Residue replacements in an antibody Fv directed at a YchJ-like protein

The target was a YchJ-like middle NTF2-like domain-containing protein from Bacteroidota.

Target sequence (residues cited without a prefix): METELCRCCSGLKYVDCCKSYHQLQADAKTPEALMRSRYCAYALHLADYIVLTTHPNLRHLHQKETILAWAKANSWLKLEICAAENNIVEFKAYYLHQNSMQVHHERSTFLVYKQKWFYLDGEYF

Starting Fv (heavy chain H:, light chain L:, each numbered sequentially): VH: QITLKESGPTLVKPTQTLTLTCTFSGFSYSFGGGVISWIRQPPGKALEWLASISFDGTKHYNPSLKSRLTVTKDTSKNQVVLTMTNMDPVDTATYYCARLKRGYLKYWGQGTLVTVSS VL: DIQMTQSPSSLSTSVGDRVTITCRASQDIDTRLAWYQQKPGKAPKLLIYDASSLASGVASRFSGSGSGTDFTFTISSLQPEDVATYFCQQGYNPYQTFGQGTKLEIK

This is the structural model for those sequences.
């Protein structure tokens, strides 16, 4: 665990990357850092972190137990950040769903609320 | 381009079960979000929200109709299915599926008119 | 449950006039309100989201304001193509409640 690379594919060890975000000891300072931490949370089955980092106005559309079940139903393979600028992150997420390779390509929008970044929504390719 | 299209029967007899399919293209579900809603509109009347389902499987139903509604998804087919039991002539309406963006109904299907008559 | 009350139910006015439509929520919904335009035989089109934000590709003569329980939709100068029914809708909770609509016609 302490020597393992972060699932967000930053090239850093988990303890030096997403761990402080997941432990609520630091807030992500950029949309890219937040997106990496959310992908890593899916891979580590941290459903509370996904709810907490979703914009408060949209949280009611999702349930923690449902997110957890979906995260556990997938095998999370890789994250590739294609572009990150201002409040937009474009990325590709690679995972197996029911033993079928999925490549999820999204351009996500993030917003600041009470001085923290939150995931809002995305457009897909 | 993002599109949604409703399909299913256009004529249903009272007491029968209506099954409608929303097929969408030009997008897949978002990573942690993506919500499809069903809305209906009786001729000349107001829009009424029926149900919604998120990519993660979270479902919500109009409380006044909850006992009659079921919404499911098949992500491999890019489909969402609405089932409404015990149809009555007052349920005659155009049925729409729509996708939320920023929590509001940005992308709509063309709608399908379902007539309920004996 | 959140109820949305829209007024007036219909409105007839002249090209170039300023149009105002109001929507009242049965409880505080912050700014979580959208306005839609619907022309006969067509699906609704999102015009305004979060009370005052103009949706992409929507003409600047459309605007919205308000917070809490009272919301206003305005067309600054009515055009012939604006003849439609207008709906408000709350985005505060999952139940996505609509107002009853306002039919707008030209004299």
């Amino acid at each position: 665990m302490e020597t393992e690379l972060c699932r967000c594919c930053s090239g850093l060890k988990y303890v030096d990357c997403c761990k402080s975000y997941h432990q609520l000891q630091a807030d992500a300072k950029t949309p890219e850092a937040l997106m990496r931490s959310r992908y890593c949370a899916y891979a580590l089955h941290l459903a509370d972190y996904i709810v907490l980092t979703t914009h408060p106005n949209l949280r009611h559309l999702h349930q923690k137990e449902t997110i957890l079940a979906w995260a556990k139903a997938n095998s999370w393979l890789k994250l590739e950040i294609c572009a990150a600028e201002n409040n937009i992150v474009e990325f590709k997420a690679y995972y197996l769903h029911q033993n079928s390779m999925q490549v999820h390509h999204e351009r996500s929008t993030f917003l600041v609320y009470k001085q923290k970044w939150f995931y809002l929504d995305g457009e897909y390719f | 381009q993002i599109t949604l299209k409703e399909s299913g029967p256009t004529l249903v007899k009272p007491t029968q079960t209506l099954t409608l399919t929303c097929t969408f293209s030009g997008f897949s579900y978002s990573f942690g979000g993506g919500v499809i809603s069903w809305i209906r509109q009786p001729p000349g009347k107001a829009l009424e929200w029926l149900a919604s389902i998120s990519f993660d499987g979270t479902k919500h139903y109009n409380p006044s109709l909850k006992s009659r509604l079921t919404v499911t998804k098949d992500t491999s087919k890019n489909q969402v299915v609405l089932t409404m039991t015990n149809m009555d002539p007052v349920d005659t309406a155009t049925y729409y599926c729509a996708r939320l963006k920023r929590g509001y109904l940005k992308y709509w299907g063309q709608g399908t008119l379902v007539t309920v008559s004996s | 449950d959140i109820q949305m009350t829209q007024s007036p139910s219909s409105l007839s006015t002249s090209v170039g006039d300023r149009v105002t439509i109001t929507c009242r929520a049965s409880q505080d919904i912050d700014t979580r309100l959208a306005w839609y335009q619907q022309k006969p035989g067509k699906a609704p089109k999102l015009l305004i989201y979060d009370a005052s934000s103009l949706a992409s590709g929507v003409a600047s003569r459309f605007s919205g304001s308000g917070s809490g329980t009272d919301f206003t939709f305005t067309i600054s100068s009515l055009q012939p193509e604006d003849v439609a029914t207008y709906f408000c809708q709350q985005g505060y909770n999952p139940y996505q409640t609509f107002g009853q609509g306002t039919k707008l016609e030209i004299k």

All structures and effects on binding described here came from computation, and none was measured.

Step 1 introduced L:G91A in CDR-L3, which was predicted to strengthen binding. Alanine, like glycine, only grazed N57 and H60, while elsewhere H:F31 lost its packing against W70. These contacts did not explain the gain, although the methyl group may have steadied the loop. This variant became the parent, the best design so far and the basis for further replacements.

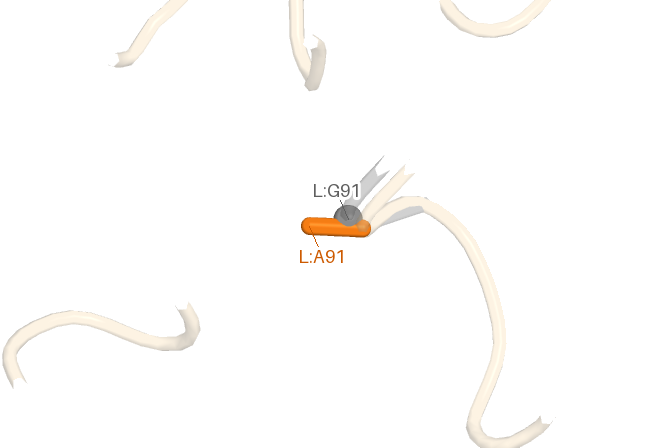
The L:G91A site, with the old residue in gray and the new in orange; target residues, blue in close-ups, are too distant to appear here. Only one of the repeated predictions is pictured each time, with dashes for its possible hydrogen bonds; only those that persist from model to model count as bonds in the text.

In step 2, the neighboring replacement L:Y92F left predicted binding essentially unchanged. Either ring made only marginal contact with H60, suggesting that the hydroxyl contributed little. The parent was retained.

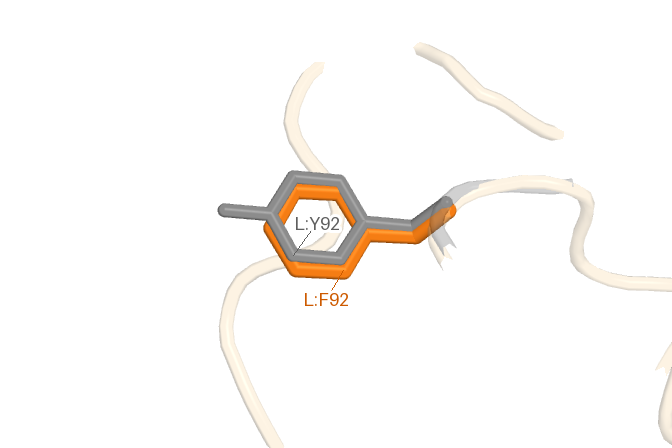
The L:Y92F site, with no target residue near enough to be drawn.

Step 3, H:S28V/L:R32H, gave a predicted loss and was discarded. In CDR-H1, serine had rested against Y124, whereas valine found no stable partner. In CDR-L1, histidine preserved the packing against N57 and added a hydrogen bond to it. D121 gained a hydrogen bond from H:S30 and a salt bridge from H:R99, but the H:K101 salt bridge to E123 disappeared. The loss could not be assigned to either replacement alone.

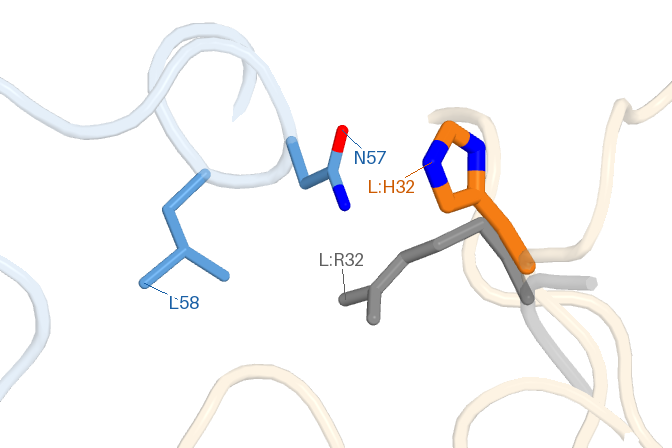
L:R32H beside target residues N57 and L58.

With H:G34Y in step 4, predicted binding was much weaker, and the parent stood. This CDR-H1 glycine had no persistent target contact. Tyrosine reached Y124 and H:K101 packed against D121, but H:F55 separated from W70. Accommodating a rigid aromatic ring here may have displaced the binder from more useful packing.

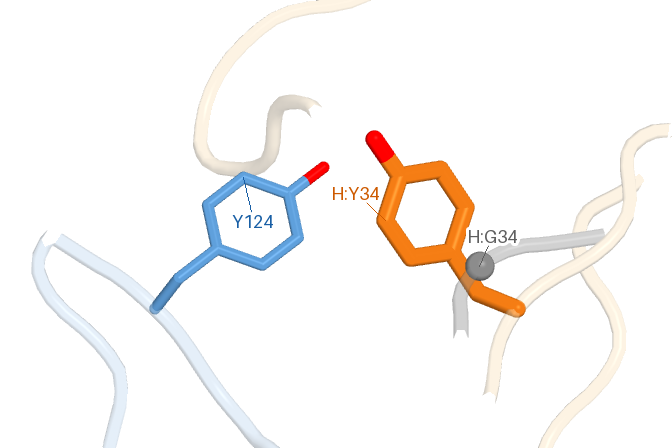
H:G34Y beside target residue Y124.

Step 5 placed H:T58N in CDR-H2; the variant was far inferior by the score and was dropped. Threonine had lain against L61, H62 and Q63 and hydrogen-bonded to the Q63 backbone. Asparagine touched H62, Q63 and T66 but lacked both that bond and the L61 contact. The short, branched threonine probably positioned its polar group in a way that the longer amide could not match.

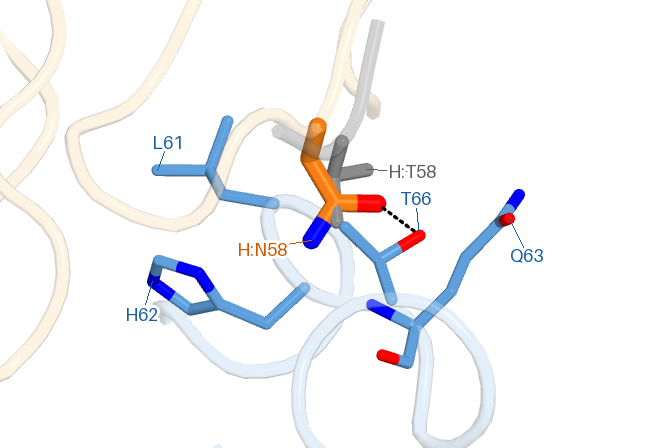
H:T58N with target residues L61, H62, Q63 and T66.

In step 6, H:F31R/H:G33R in CDR-H1 produced a large predicted loss and was rejected. H:F31 had nestled among Y42, W76, F91, A93 and H104, with a backbone hydrogen bond to H104, whereas H:R31 held no lasting contact. H:R33 bonded to H104 and packed against Y124, where glycine had merely brushed Y119. Vacating the largely aromatic pocket, a poor setting for a charged group, was a likely cause, though the replacements were not tested separately.

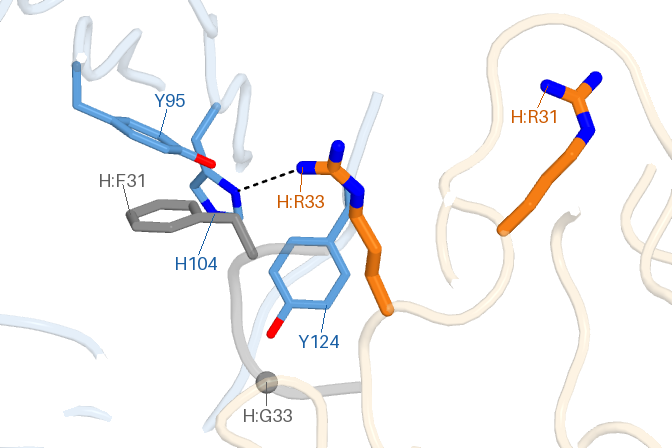
H:F31R/H:G33R with target residues Y95, H104 and Y124, the parent superimposed on the new pose.

Step 7, H:H60I in CDR-H2, was predicted to weaken binding sharply. The histidine had packed against L61. Although isoleucine might seem a natural partner for leucine, the variant could not be placed reliably on the target, so its contacts offered no explanation. Histidine was kept.

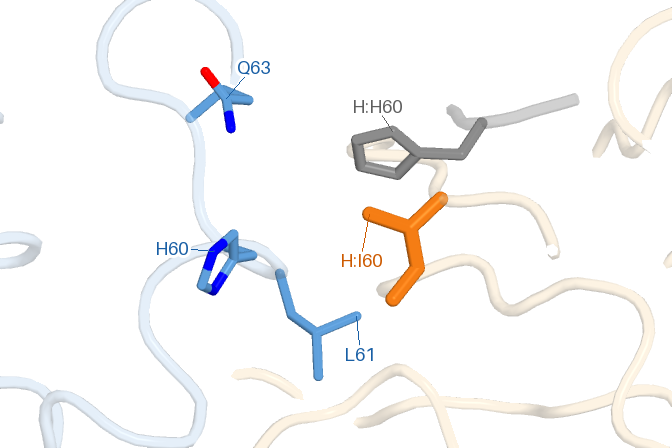
H:H60I with target residues H60, L61 and Q63.

The step 8 variant, H:S30L/H:F31W, was inferior by the score and was set aside. Leucine lost the faint contact that serine had made with H104. Tryptophan still met F91 and H104 but gave up Y42, W76, A93 and the backbone hydrogen bond to H104. The larger ring may have fitted the pocket poorly, although a contribution from leucine could not be excluded.

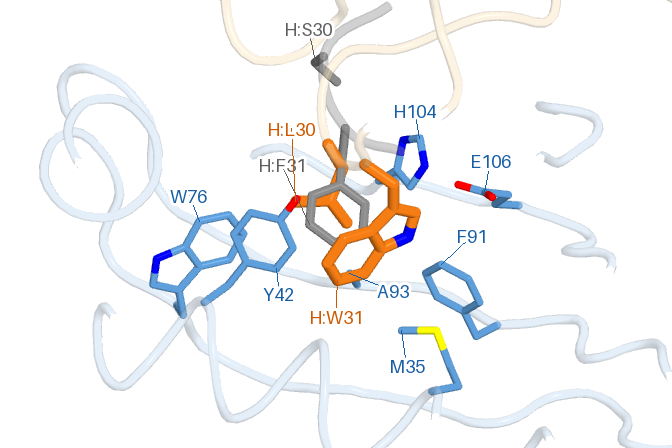
H:S30L/H:F31W with target residues including Y42, W76, F91, A93 and H104.

Step 9 combined H:G33N/H:D56F, for a predicted gain. Asparagine hydrogen-bonded to the L120 backbone and lay against D121, neither of which glycine had reached. In CDR-H2, phenylalanine gave up the aspartate's hydrogen bond to H62, kept T66 and I67, and added Y42 and W70, a largely nonpolar patch that plausibly suited a ring better than a carboxylate. H:R102 traded its backbone hydrogen bond to D121 for packing and a salt bridge, while H:T58 left L61 and H:K101 lost its salt bridge to E123. Both replacements entered the parent, their individual contributions unresolved.

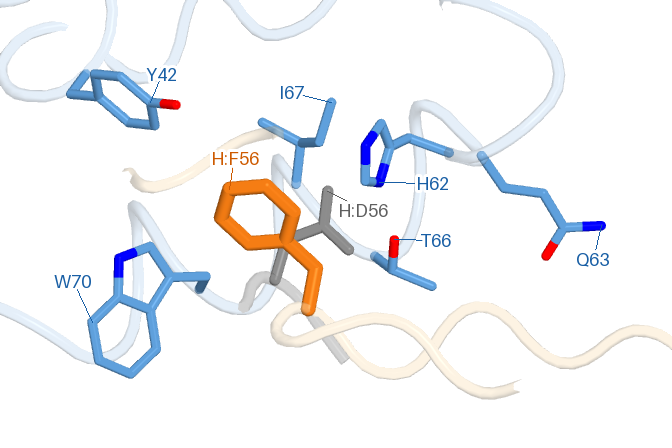
H:D56F with target residues Y42, H62, Q63, T66, I67 and W70.

H:Y29F, in step 10, made no appreciable difference to the score and was not adopted. Neither residue at this CDR-H1 position engaged the target consistently, so removing the hydroxyl cost no interface contact.

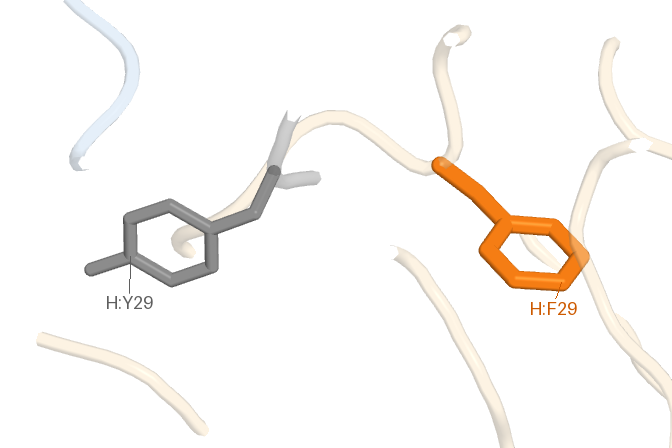
H:Y29F with the parent superimposed on the new pose and no target residue within drawing range.

Step 11, H:Y29L/L:P94A, scored about level with the parent, which remained in place. H:L29, like the tyrosine, had no regular target partner. In CDR-L3, the proline's packing against H60 dwindled to a light touch with alanine, and elsewhere H:F31 lost contact with Y95. These reductions appeared to be tolerated.

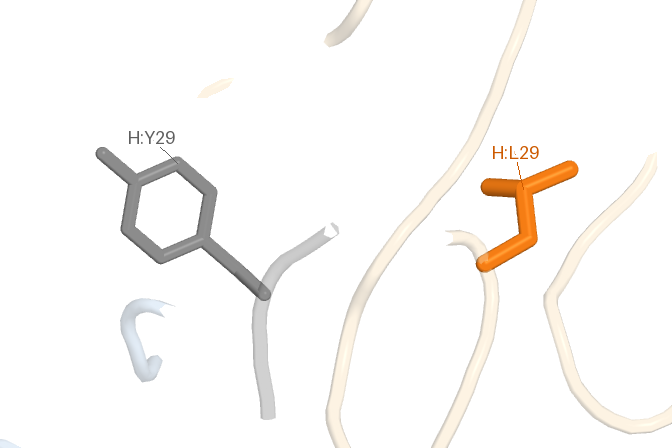
H:Y29L with the parent overlaid on the new pose and no target residue close enough to show.

Predicted binding was stronger after step 12, H:G34M/H:S54D, and the pair was carried forward. In CDR-H2, serine had only skimmed L61 and H62, whereas aspartate packed against H62 and hydrogen-bonded to it. This gave the imidazole a carboxylate partner again after the removal of H:D56, a plausible but unisolated source of the gain. Methionine made no sustained target contact, and its flexibility may have let it fit where tyrosine had been costly.

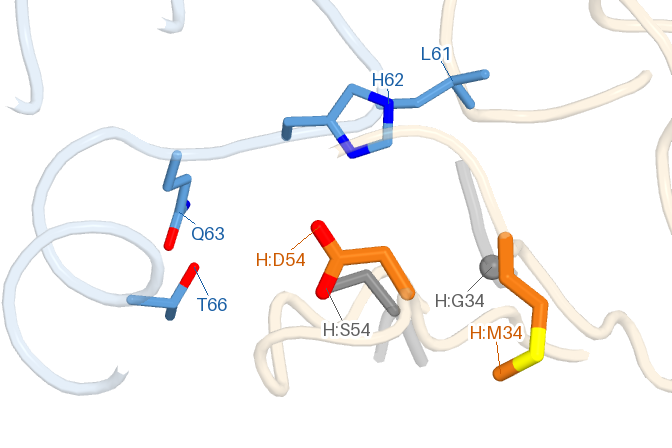
H:G34M/H:S54D with target residues L61, H62, Q63 and T66.

Step 13 introduced H:R102D/L:D30N, with little effect on predicted binding. In CDR-H3, aspartate retained the L120 packing but replaced the salt bridge to D121 with a backbone hydrogen bond, leaving like charges close together. H:K101 also lost its salt bridge to D121, while H:R99 gained a hydrogen bond to the G122 backbone. The new bonds may have offset the less favorable charges. The CDR-L1 position had no stable target contact before or after, and the parent was kept.

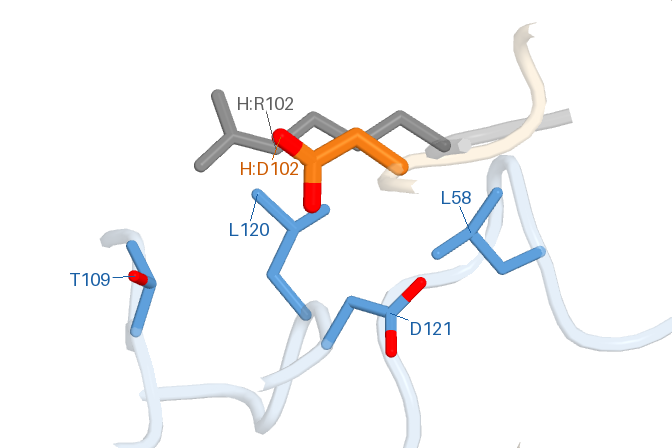
H:R102D with target residues L58, T109, L120 and D121.

In step 14, H:T58R was predicted to weaken binding greatly and was not retained. Threonine had packed against H62 and Q63, with hydrogen bonds to T66 and the Q63 backbone. The arginine variant's placement was too uncertain to interpret, but together with H:T58N the result suggested a close fit around threonine.

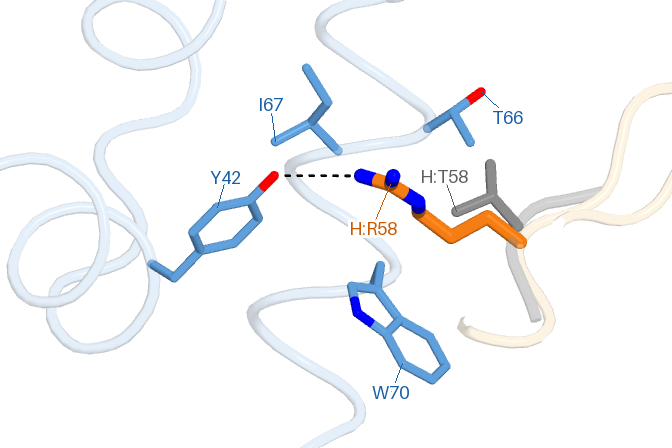
H:T58R with target residues Y42, T66, I67 and W70, the parent superimposed on the new pose.

Step 15, L:N93G in CDR-L3, was roughly neutral by the score. Both residues lay at the fringe of H60, and a new hydrogen bond from the binder's H:H60 to the backbone of the target's H60 brought no evident benefit. The parent was unchanged.

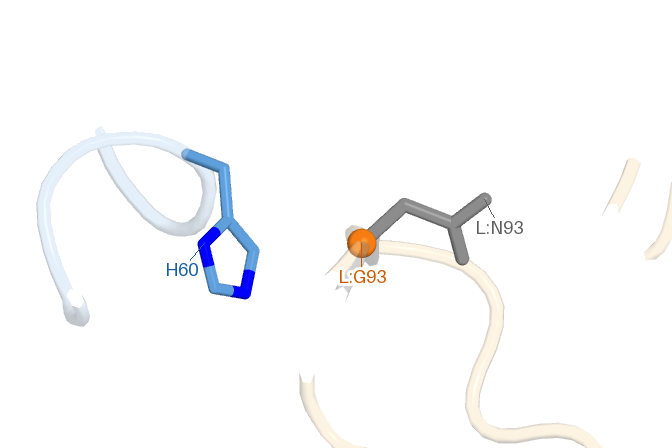
L:N93G beside target residue H60.

In step 16, H:S30G in CDR-H1 was superior by the score and was adopted. Glycine, like serine, scarcely met H104, and the contact changes lay elsewhere. Hydrogen bonds formed between H:S28 and the F125 backbone, the H:M34 backbone and Y124, and H:R99 and the G122 backbone, while H:R102 lost its salt bridge to D121. Glycine's conformational freedom may have let the loop settle against the target's C-terminal segment.

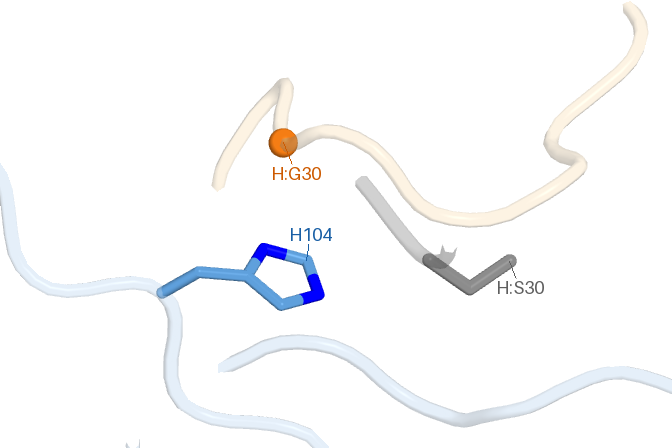
H:S30G beside target residue H104, the parent overlaid on the new pose.

The best design overall carried H:S30G/H:G33N/H:G34M/H:S54D/H:D56F/L:G91A. Its predicted binding was much stronger than that of the starting Fv, and its interface was modelled with confidence.

Final Fv: VH: QITLKESGPTLVKPTQTLTLTCTFSGFSYGFGNMVISWIRQPPGKALEWLASIDFFGTKHYNPSLKSRLTVTKDTSKNQVVLTMTNMDPVDTATYYCARLKRGYLKYWGQGTLVTVSS VL: DIQMTQSPSSLSTSVGDRVTITCRASQDIDTRLAWYQQKPGKAPKLLIYDASSLASGVASRFSGSGSGTDFTFTISSLQPEDVATYFCQQAYNPYQTFGQGTKLEIK

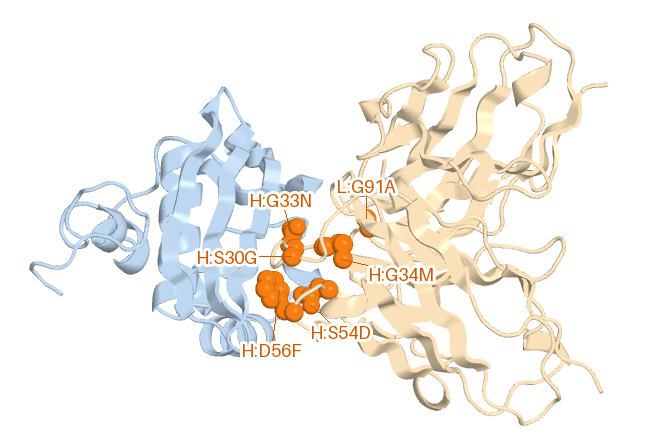
The final complex, with the target in pale blue, the binder in pale orange and side chains differing from the start as orange spheres.

Taken together, the predictions favored an interface carried mainly by the heavy chain. The target's aromatic surface was best served by phenylalanines, H:F31 among Y42, W70, W76, A93, Y95 and H104, and H:F56 against Y42, T66, I67 and W70. Along the stretch from H60 to T66, the preferred residues were a small hydroxyl-bearing side chain, H:T58, a histidine against L61, H:H60, and a hydrogen-bond acceptor for H62, H:D54. The segment from L120 to F125 was engaged through hydrogen bonds to its backbone, including that from H:N33, with flexible H:G30 nearby, whereas salt bridges to D121 seemed dispensable. Alanine was preferred to glycine at L:91. Support for H:N33, H:M34, H:D54 and H:F56 came only from paired replacements.

The predictions disfavored asparagine or arginine at H:58, isoleucine at H:60 and tyrosine at H:34, as well as H:S28V/L:R32H and the pairs that put a charged or larger side chain at H:31. The replacements tried at H:29 and from L:92 to L:94 offered no predicted advantage.